The binder covered a patch on ThiS, a thiamine biosynthesis protein from Streptomyces, where helices and neighbouring loops brought arginines, phenylalanines and an aspartate close together. The binder was a nanobody, and its residues are numbered sequentially along the chain, without an antibody numbering scheme. Nothing was measured in a lab: every structure and every outcome was a computer prediction.

The target sequence was: MKLHFTGTLQRFVDFDPVLTLPAGTLAETLRRAEERYPRLRPVLRDNGGRLRRTHRVVLNGELLASPDDDLMLRDGDTVEILTAIAGG

The starting nanobody was: QVQLVESGGGLVQAGGSLRLSCAASGFTLSDYDSYWYRQAPGKEREWVAVIRTDTGLIRYADSVKGRFTISRDNAKNTVYLQMNSLKPEDTAVYYCHVLRILDHGELEEYWGQGTQVTVSA

Here is the predicted structure of the unmutated complex.
């Protein structure tokens, strides 16, 4: 599967345009990205270890209203993560 | 009291060179990752280069690789962008930006006011 961090999150992946990762749950996919880019974890996760609600998850071009950690991803999936912020 | 000030912009012919400086005051630059961004008229601001604190990791946007060099002088509290083989496409306002991650994922970040670079054919 392919994982993209866009917008202001690119700073925490050293502007790597795409990560190719094994299929798994959303939580496992994010954990693998955080192992490669440790600075992602405090920016992506709240104190409870959950994805901060300020971030949006787009799966295959569709914005997920309530992304679940247990969401199963497939090898052909493309996930984009960005922060919902006002322009600036 | 915290300030970033860019300088060194100007008008240059294609193929020429410029060196941008970003002087920090009110904080220690080596505690932050340092970035250069640029914004051409009618376009979104785009990333140009980064130098990370601690590791010294350096990365460039593909459009500037081999032509631009980011560096930092901690004694002068200044980050630089050496721009060689300039093209008209490099015409933009160039912004200095610094960032560090605080406790609980909070960000401390600052932006300069920008310096104009104009590359004529």
């Amino acid at each position: 599967m392919k994982l993209h961090f866009t917008g202001t999150l690119q700073r925490f992946v050293d502007f790597d345009p795409v990560l190719t990762l094994p299929a798994g749950t959303l939580a496992e996919t994010l954990r693998r990205a955080e192992e490669r880019y440790p600075r992602l974890r405090p920016v992506l996760r709240d104190n409870g270890g959950r994805l901060r609600r300020t971030h949006r998850v787009v799966l295959n071009g569709e914005l997920l209203a309530s992304p679940d950690d247990d969401l199963m991803l497939r090898d052909g999936d493309t996930v984009e993560i960005l922060t919902a912020i006002a322009g600036g | 009291q915290v300030q970033l000030v860019e300088s060194g912009g100007g008008l240059v012919q294609a193929g020429g060179s410029l060196r941008l400086s970003c002087a920090a005051s009110g904080f220690t630059l080596s505690d932050y990752d340092s970035y250069w961004y640029r914004q051409a008229p009618g376009k979104e601001r785009e990333w140009v280069a980064v130098i990370r604190t601690d590791t010294g990791l350096i990365r460039y946007a593909d459009s500037v690789k081999g032509r631009f060099t980011i560096s930092r002088d901690n004694a002068k509290n200044t980050v630089y962008l050496q721009m060689n083989s300039l093209k008209p496409e490099d015409t933009a306002v160039y912004y200095c930006h610094v960032l560090r991650i605080l406790d609980h994922g909070e960000l401390e970040e600052y932006w300069g006011q920008g310096t104009q670079v104009t590359v004529s054919a």

On the target, Arg11, Phe12, Arg39, Pro42 and Val43 lay in helices, while Asp14, Phe15, Asn47 and Arg52 lay in loops. The binder's CDR1 reached target Arg11, Phe15 and Arg39, its CDR2 faced Asp14, Phe15 and Arg39, and its framework Trp47 leaned on Phe15. CDR3 stretched from target Arg11 and Phe12 across to Asn47 and Arg52. Every mutation below was in the binder, and each candidate was built from and compared with the running best, initially the starting design.

The first candidate was Leu99Ile, in CDR3, where leucine rested against target Arg11 and Phe12. Computed binding went down sharply, and the binder could not be placed reliably on the target. Isoleucine is just as large and hydrophobic but branches nearer the backbone, so shape was the likely problem.

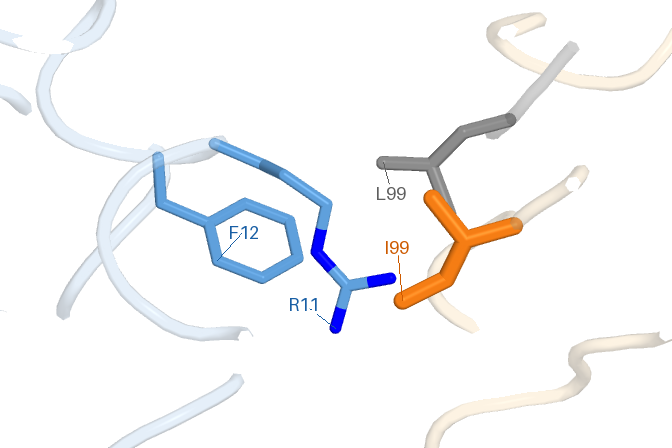
Leu99Ile beside target Arg11 and Phe12, with the old side chain gray, the new one orange and target residues blue. Each close-up shows one of several predicted models, with close polar atoms joined by dashes; the text goes by what most predictions agree on, which may be fewer bonds.

Val50Met changed a CDR2 valine that touched target Phe15. Computed binding went up, and this candidate became the running best. Methionine kept Phe15 and also reached target Asp14. That added reach apparently outweighed losses in CDR3, where Ile101 left target Val43 and His104 gave up its hydrogen bond to target Asn47.

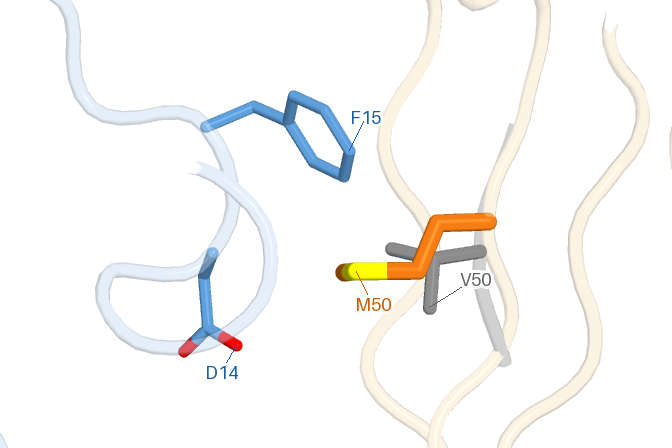
Val50Met with target Asp14 and Phe15.

Leu99Arg put a long, charged side chain in place of the leucine lying against target Arg11 and Phe12. The result was a steep drop in computed binding, with no dependable model of the complex. A positive charge probably suited neither the phenylalanine ring nor the neighbouring arginine.

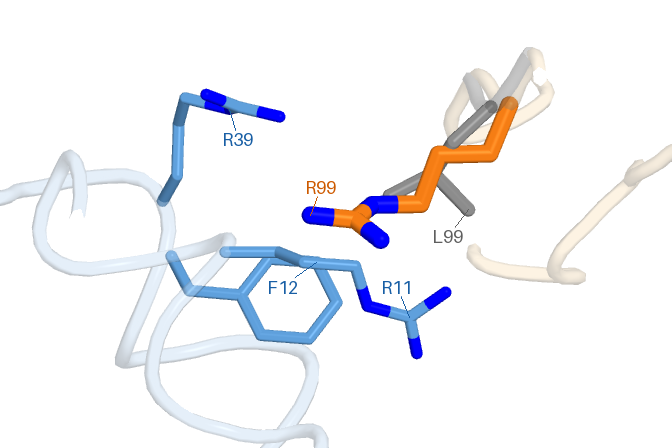
Leu99Arg, overlaid on the earlier design's pose, with target Arg11, Phe12 and Arg39.

Glu109Lys reversed the charge of a CDR3 glutamate that formed a salt bridge with target Arg11. Computed binding went far down, and the binder's position became uncertain. The swap presumably turned an attraction to Arg11 into a repulsion.

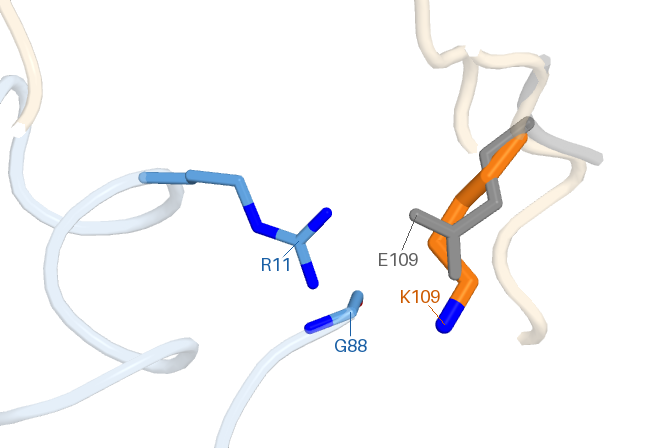
Glu109Lys, overlaid on the earlier design's pose, near target Arg11 and Gly88.

With Leu99Phe, an aromatic ring replaced the leucine contacting target Arg11 and Phe12. This sent computed binding down heavily. Phenylalanine still met the same residues, so the contacts alone did not explain the loss, though a broad, rigid ring may have fitted the space poorly.

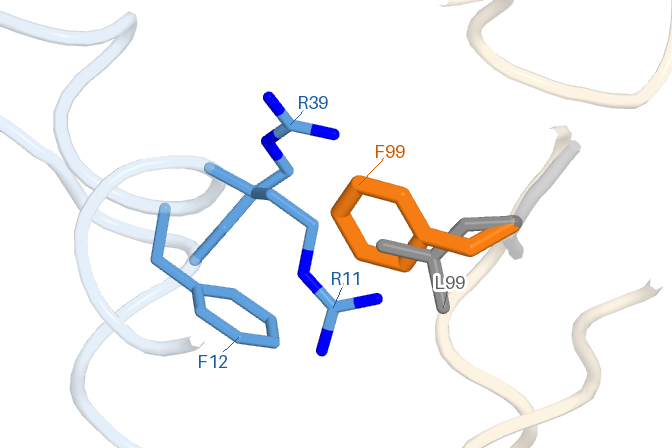
Leu99Phe among target Arg11, Phe12 and Arg39.

Tyr35His altered a CDR1 tyrosine whose ring lay against target Arg11 and Phe15. Computed binding went down. Histidine kept Phe15 but lost Arg11, and the hydrogen bond from binder His97 to Arg11 vanished too. The smaller ring seemed unable to span the two target side chains.

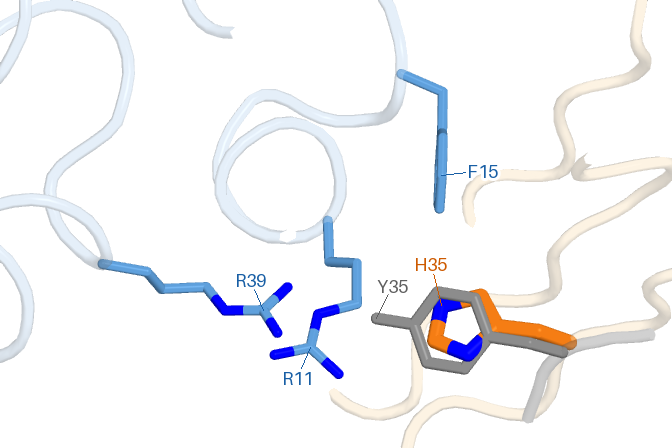
Tyr35His with target Arg11, Phe15 and Arg39.

Met50Tyr exchanged the CDR2 methionine, which touched target Asp14 and Phe15, for an aromatic residue. Up went computed binding, making this the running best. Tyrosine preserved that packing and added hydrogen bonds to target Asp14 and Arg39. Its ring probably suited the phenylalanine, while its hydroxyl, able to donate and accept hydrogen bonds, suited the oppositely charged pair. The following candidates were built on Tyr50.

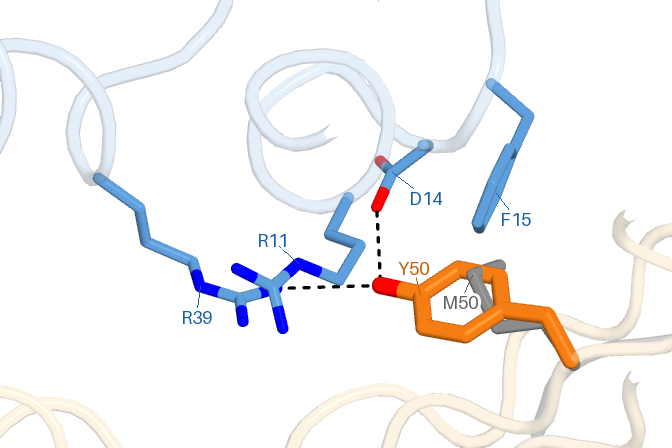
Met50Tyr among target Arg11, Asp14, Phe15 and Arg39.

Leu57Asn made a polar residue of the CDR2 leucine resting on target Asp14. Computed binding went down by a wide margin. Asparagine only grazed Asp14, suggesting that close nonpolar cover mattered here even though the partner was charged.

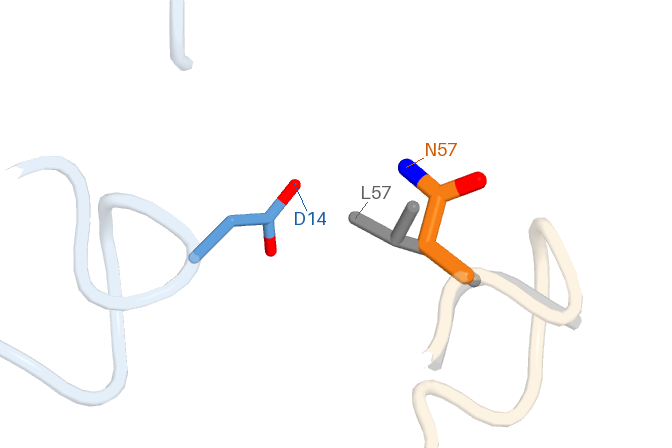
Leu57Asn next to target Asp14.

Gly105Met added a side chain to a CDR3 glycine that only brushed target Pro42, Val43 and Arg52. For this candidate, computed binding went down. Methionine settled against Pro42, but binder His104 lost its backbone hydrogen bond to target Arg52. Glycine allows backbone shapes that other residues resist, and the loop may have needed that freedom.

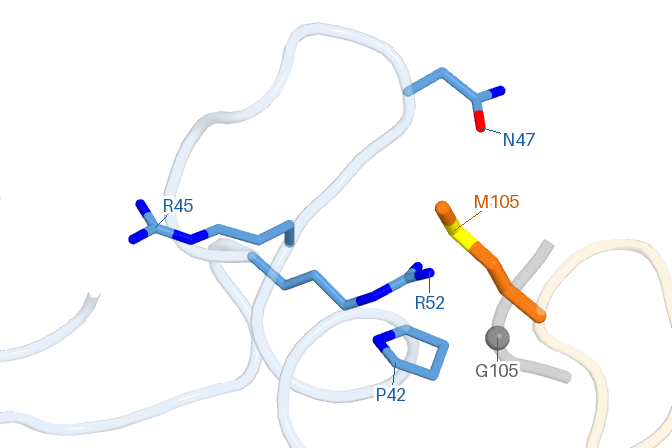
Gly105Met near target Pro42, Arg45, Asn47 and Arg52.

Tyr35Glu put an acid in place of the CDR1 ring spanning target Arg11 and Phe15. Computed binding moved down. Glutamate formed a salt bridge with Arg11, which also gained a hydrogen bond from binder Tyr37 and packing from Tyr50, while binder Arg59 came against Phe15. However, position 35 left Phe15, Tyr50 let go of target Asp14, and His97 lost its hydrogen bond to Arg11. As with histidine, removing the tyrosine seemed to unsettle its neighbours, and the new charge pair did not compensate.

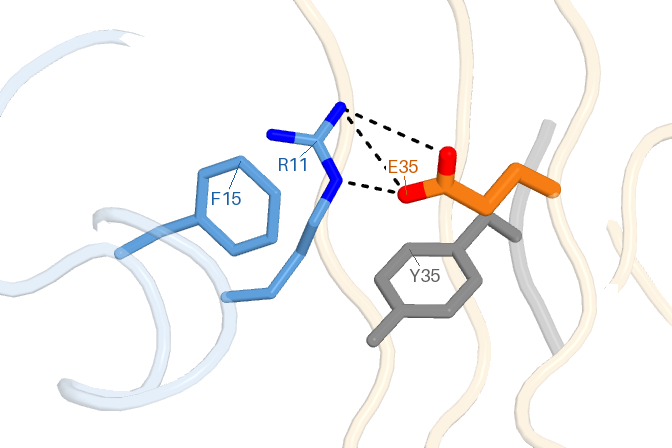
Tyr35Glu with target Arg11 and Phe15.

In Leu107Asp, aspartate replaced a CDR3 leucine that covered part of target Phe12. The change brought computed binding down. Aspartate hardly reached the ring, and the backbone hydrogen bond between binder His104 and target Arg52 disappeared. A short, charged side chain was probably a poor partner for this hydrophobic surface.

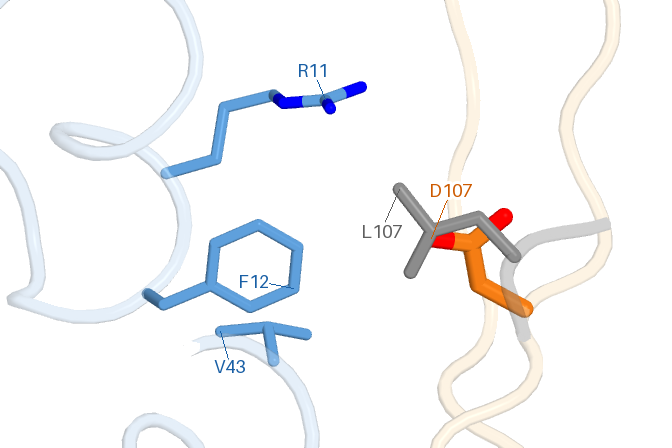
Leu107Asp beside target Arg11, Phe12 and Val43.

Tyr50Ala trimmed the CDR2 tyrosine that hydrogen-bonded to target Asp14 and Arg39 and lay against Asp14 and Phe15. Computed binding went down steeply. Alanine retained only the Phe15 contact, supporting the idea that this position had to reach the charged residues beyond it.

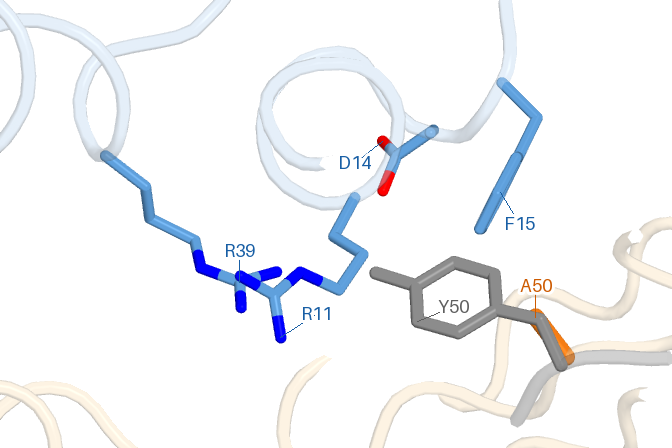
Tyr50Ala with target Arg11, Asp14, Phe15 and Arg39.

Leu99Val shortened the CDR3 side chain sitting against target Arg11 and Phe12. Here computed binding went down. Valine kept those partners, and binder Ile101 regained target Val43, so the contacts offered no clear explanation. Like isoleucine, valine branches close to the backbone, which may have made for a poorer fit.

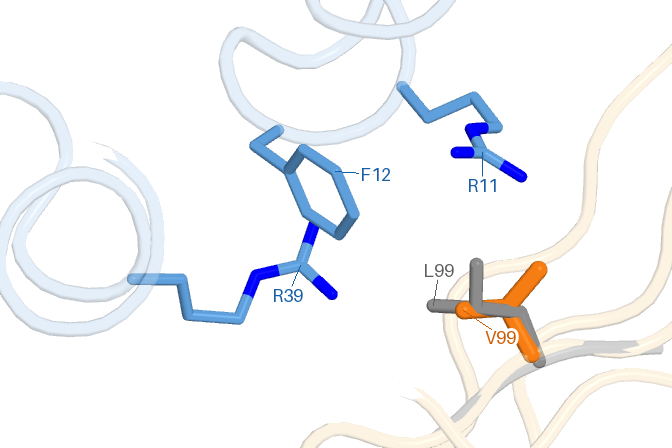
Leu99Val among target Arg11, Phe12 and Arg39.

Tyr50Thr substituted a small hydroxyl-bearing residue for the tyrosine engaging target Asp14, Phe15 and Arg39. Computed binding went down, though less than with alanine. Threonine just skimmed Phe15 and lost the hydrogen bonds, while binder Ile101 picked up target Pro42 and Val43. A hydroxyl apparently needed tyrosine's length to reach its partners.

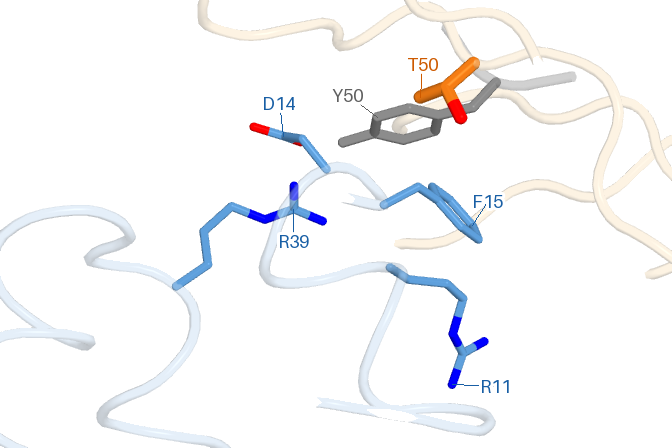
Tyr50Thr with target Arg11, Asp14, Phe15 and Arg39.

Leu99Met offered an unbranched chain where leucine met target Arg11 and Phe12. Computed binding stayed about level, and the running best kept its leucine. Methionine made the same contacts, probably because it is similar in size, flexible and slim near the backbone.

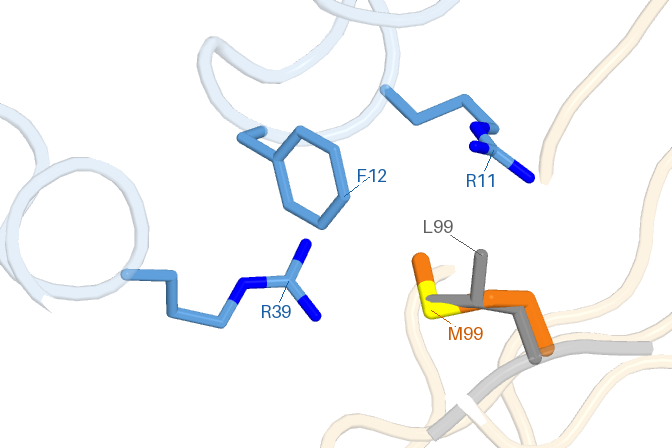
Leu99Met among target Arg11, Phe12 and Arg39.

Leu99Ile was then tried in the Tyr50 background, again replacing the leucine against target Arg11 and Phe12. Once more, computed binding went far down. Isoleucine touched Arg11 but lost Phe12, consistent with a shape mismatch, although why it fared worse than valine remained uncertain.

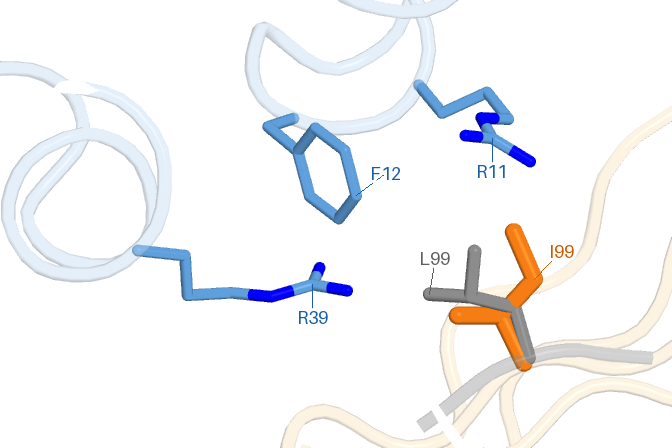
Leu99Ile with target Arg11, Phe12 and Arg39.

Asp33Tyr placed a ring where a CDR1 aspartate formed a salt bridge with target Arg39. Computed binding went down severely, and no trustworthy arrangement of the complex emerged. Lost charge, added bulk or both could have been responsible.

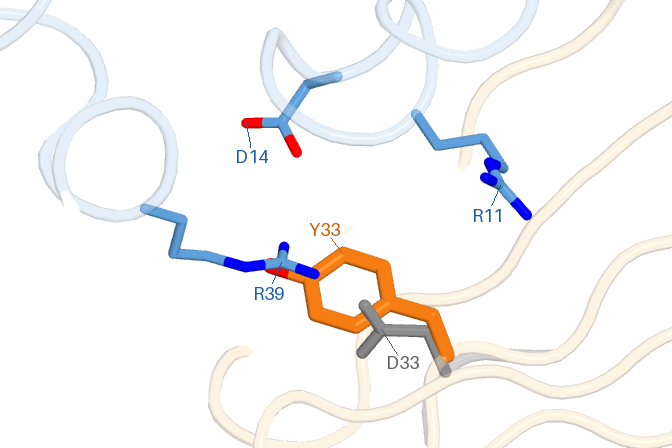
Asp33Tyr, overlaid on the earlier design's pose, with target Arg11, Asp14 and Arg39.

Arg59Glu reversed the charge of a CDR2 arginine that hydrogen-bonded to the backbone of target Asp14. Computed binding took a large step down, leaving the binder's placement in doubt. Glutamate cannot normally donate a hydrogen bond, and it may also have been repelled by target Asp14 and Asp16.

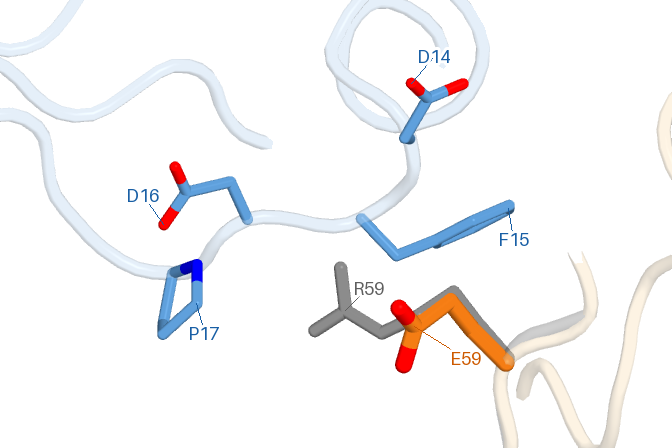
Arg59Glu, overlaid on the earlier design's pose, near target Asp14, Phe15, Asp16 and Pro17.

Asp33Ser swapped the aspartate paired with target Arg39 for a small, neutral residue. Computed binding went down drastically, and the complex could not be modelled with confidence. Since small serine and large tyrosine fared alike, the missing negative charge was the likeliest common cause.

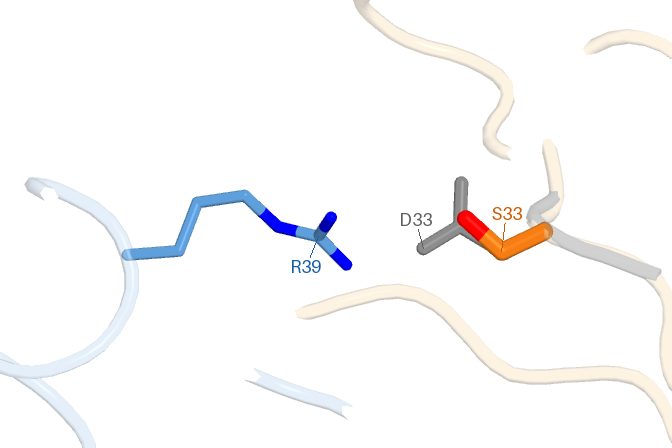
Asp33Ser, overlaid on the earlier design's pose, beside target Arg39.

The best design overall was the Met50Tyr candidate, which differed from the start only by Val50Tyr. Its computed binding was up on the starting design's, and its predicted interface was moderately confident.

Its sequence was: QVQLVESGGGLVQAGGSLRLSCAASGFTLSDYDSYWYRQAPGKEREWVAYIRTDTGLIRYADSVKGRFTISRDNAKNTVYLQMNSLKPEDTAVYYCHVLRILDHGELEEYWGQGTQVTVSA

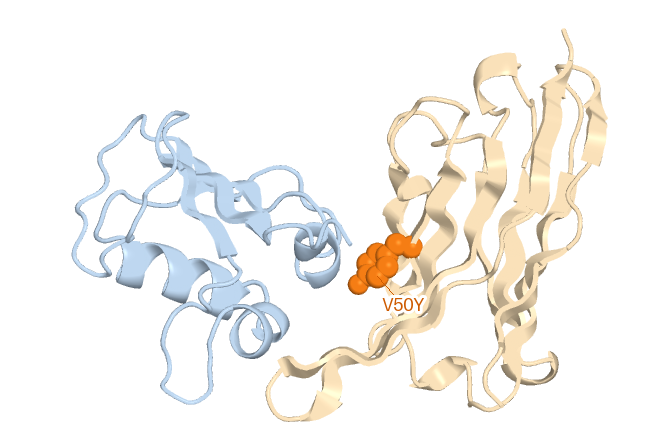
The whole final complex, with the target pale blue, the binder pale orange and the changed side chain, Tyr50, as orange spheres.

Taken together, the predictions favored acids facing the target's arginines, with binder Asp33 paired to Arg39 and Glu109 to Arg11. Around target Asp14 and Phe15, they favored a long side chain at binder position 50, with tyrosine the best tried, along with nonpolar Leu57 and hydrogen-bond-donating Arg59. Tyrosine was also preferred at binder position 35, bridging target Arg11 and Phe15. Target Phe12 called for hydrophobic cover from binder Leu107 and from leucine or methionine at position 99, and glycine was preferred at 105. Binder Trp47, Arg52, His97, Ile101 and His104 contributed contacts too, but were never varied.

The predictions argued against removing or reversing the charges at binder positions 33, 59 and 109, shrinking position 50, making 57 or 107 polar, and giving 99 a ring, a charge or a branch next to the backbone. They also gave no support to adding a contact at the expense of existing ones, as happened with glutamate at 35 and methionine at 105.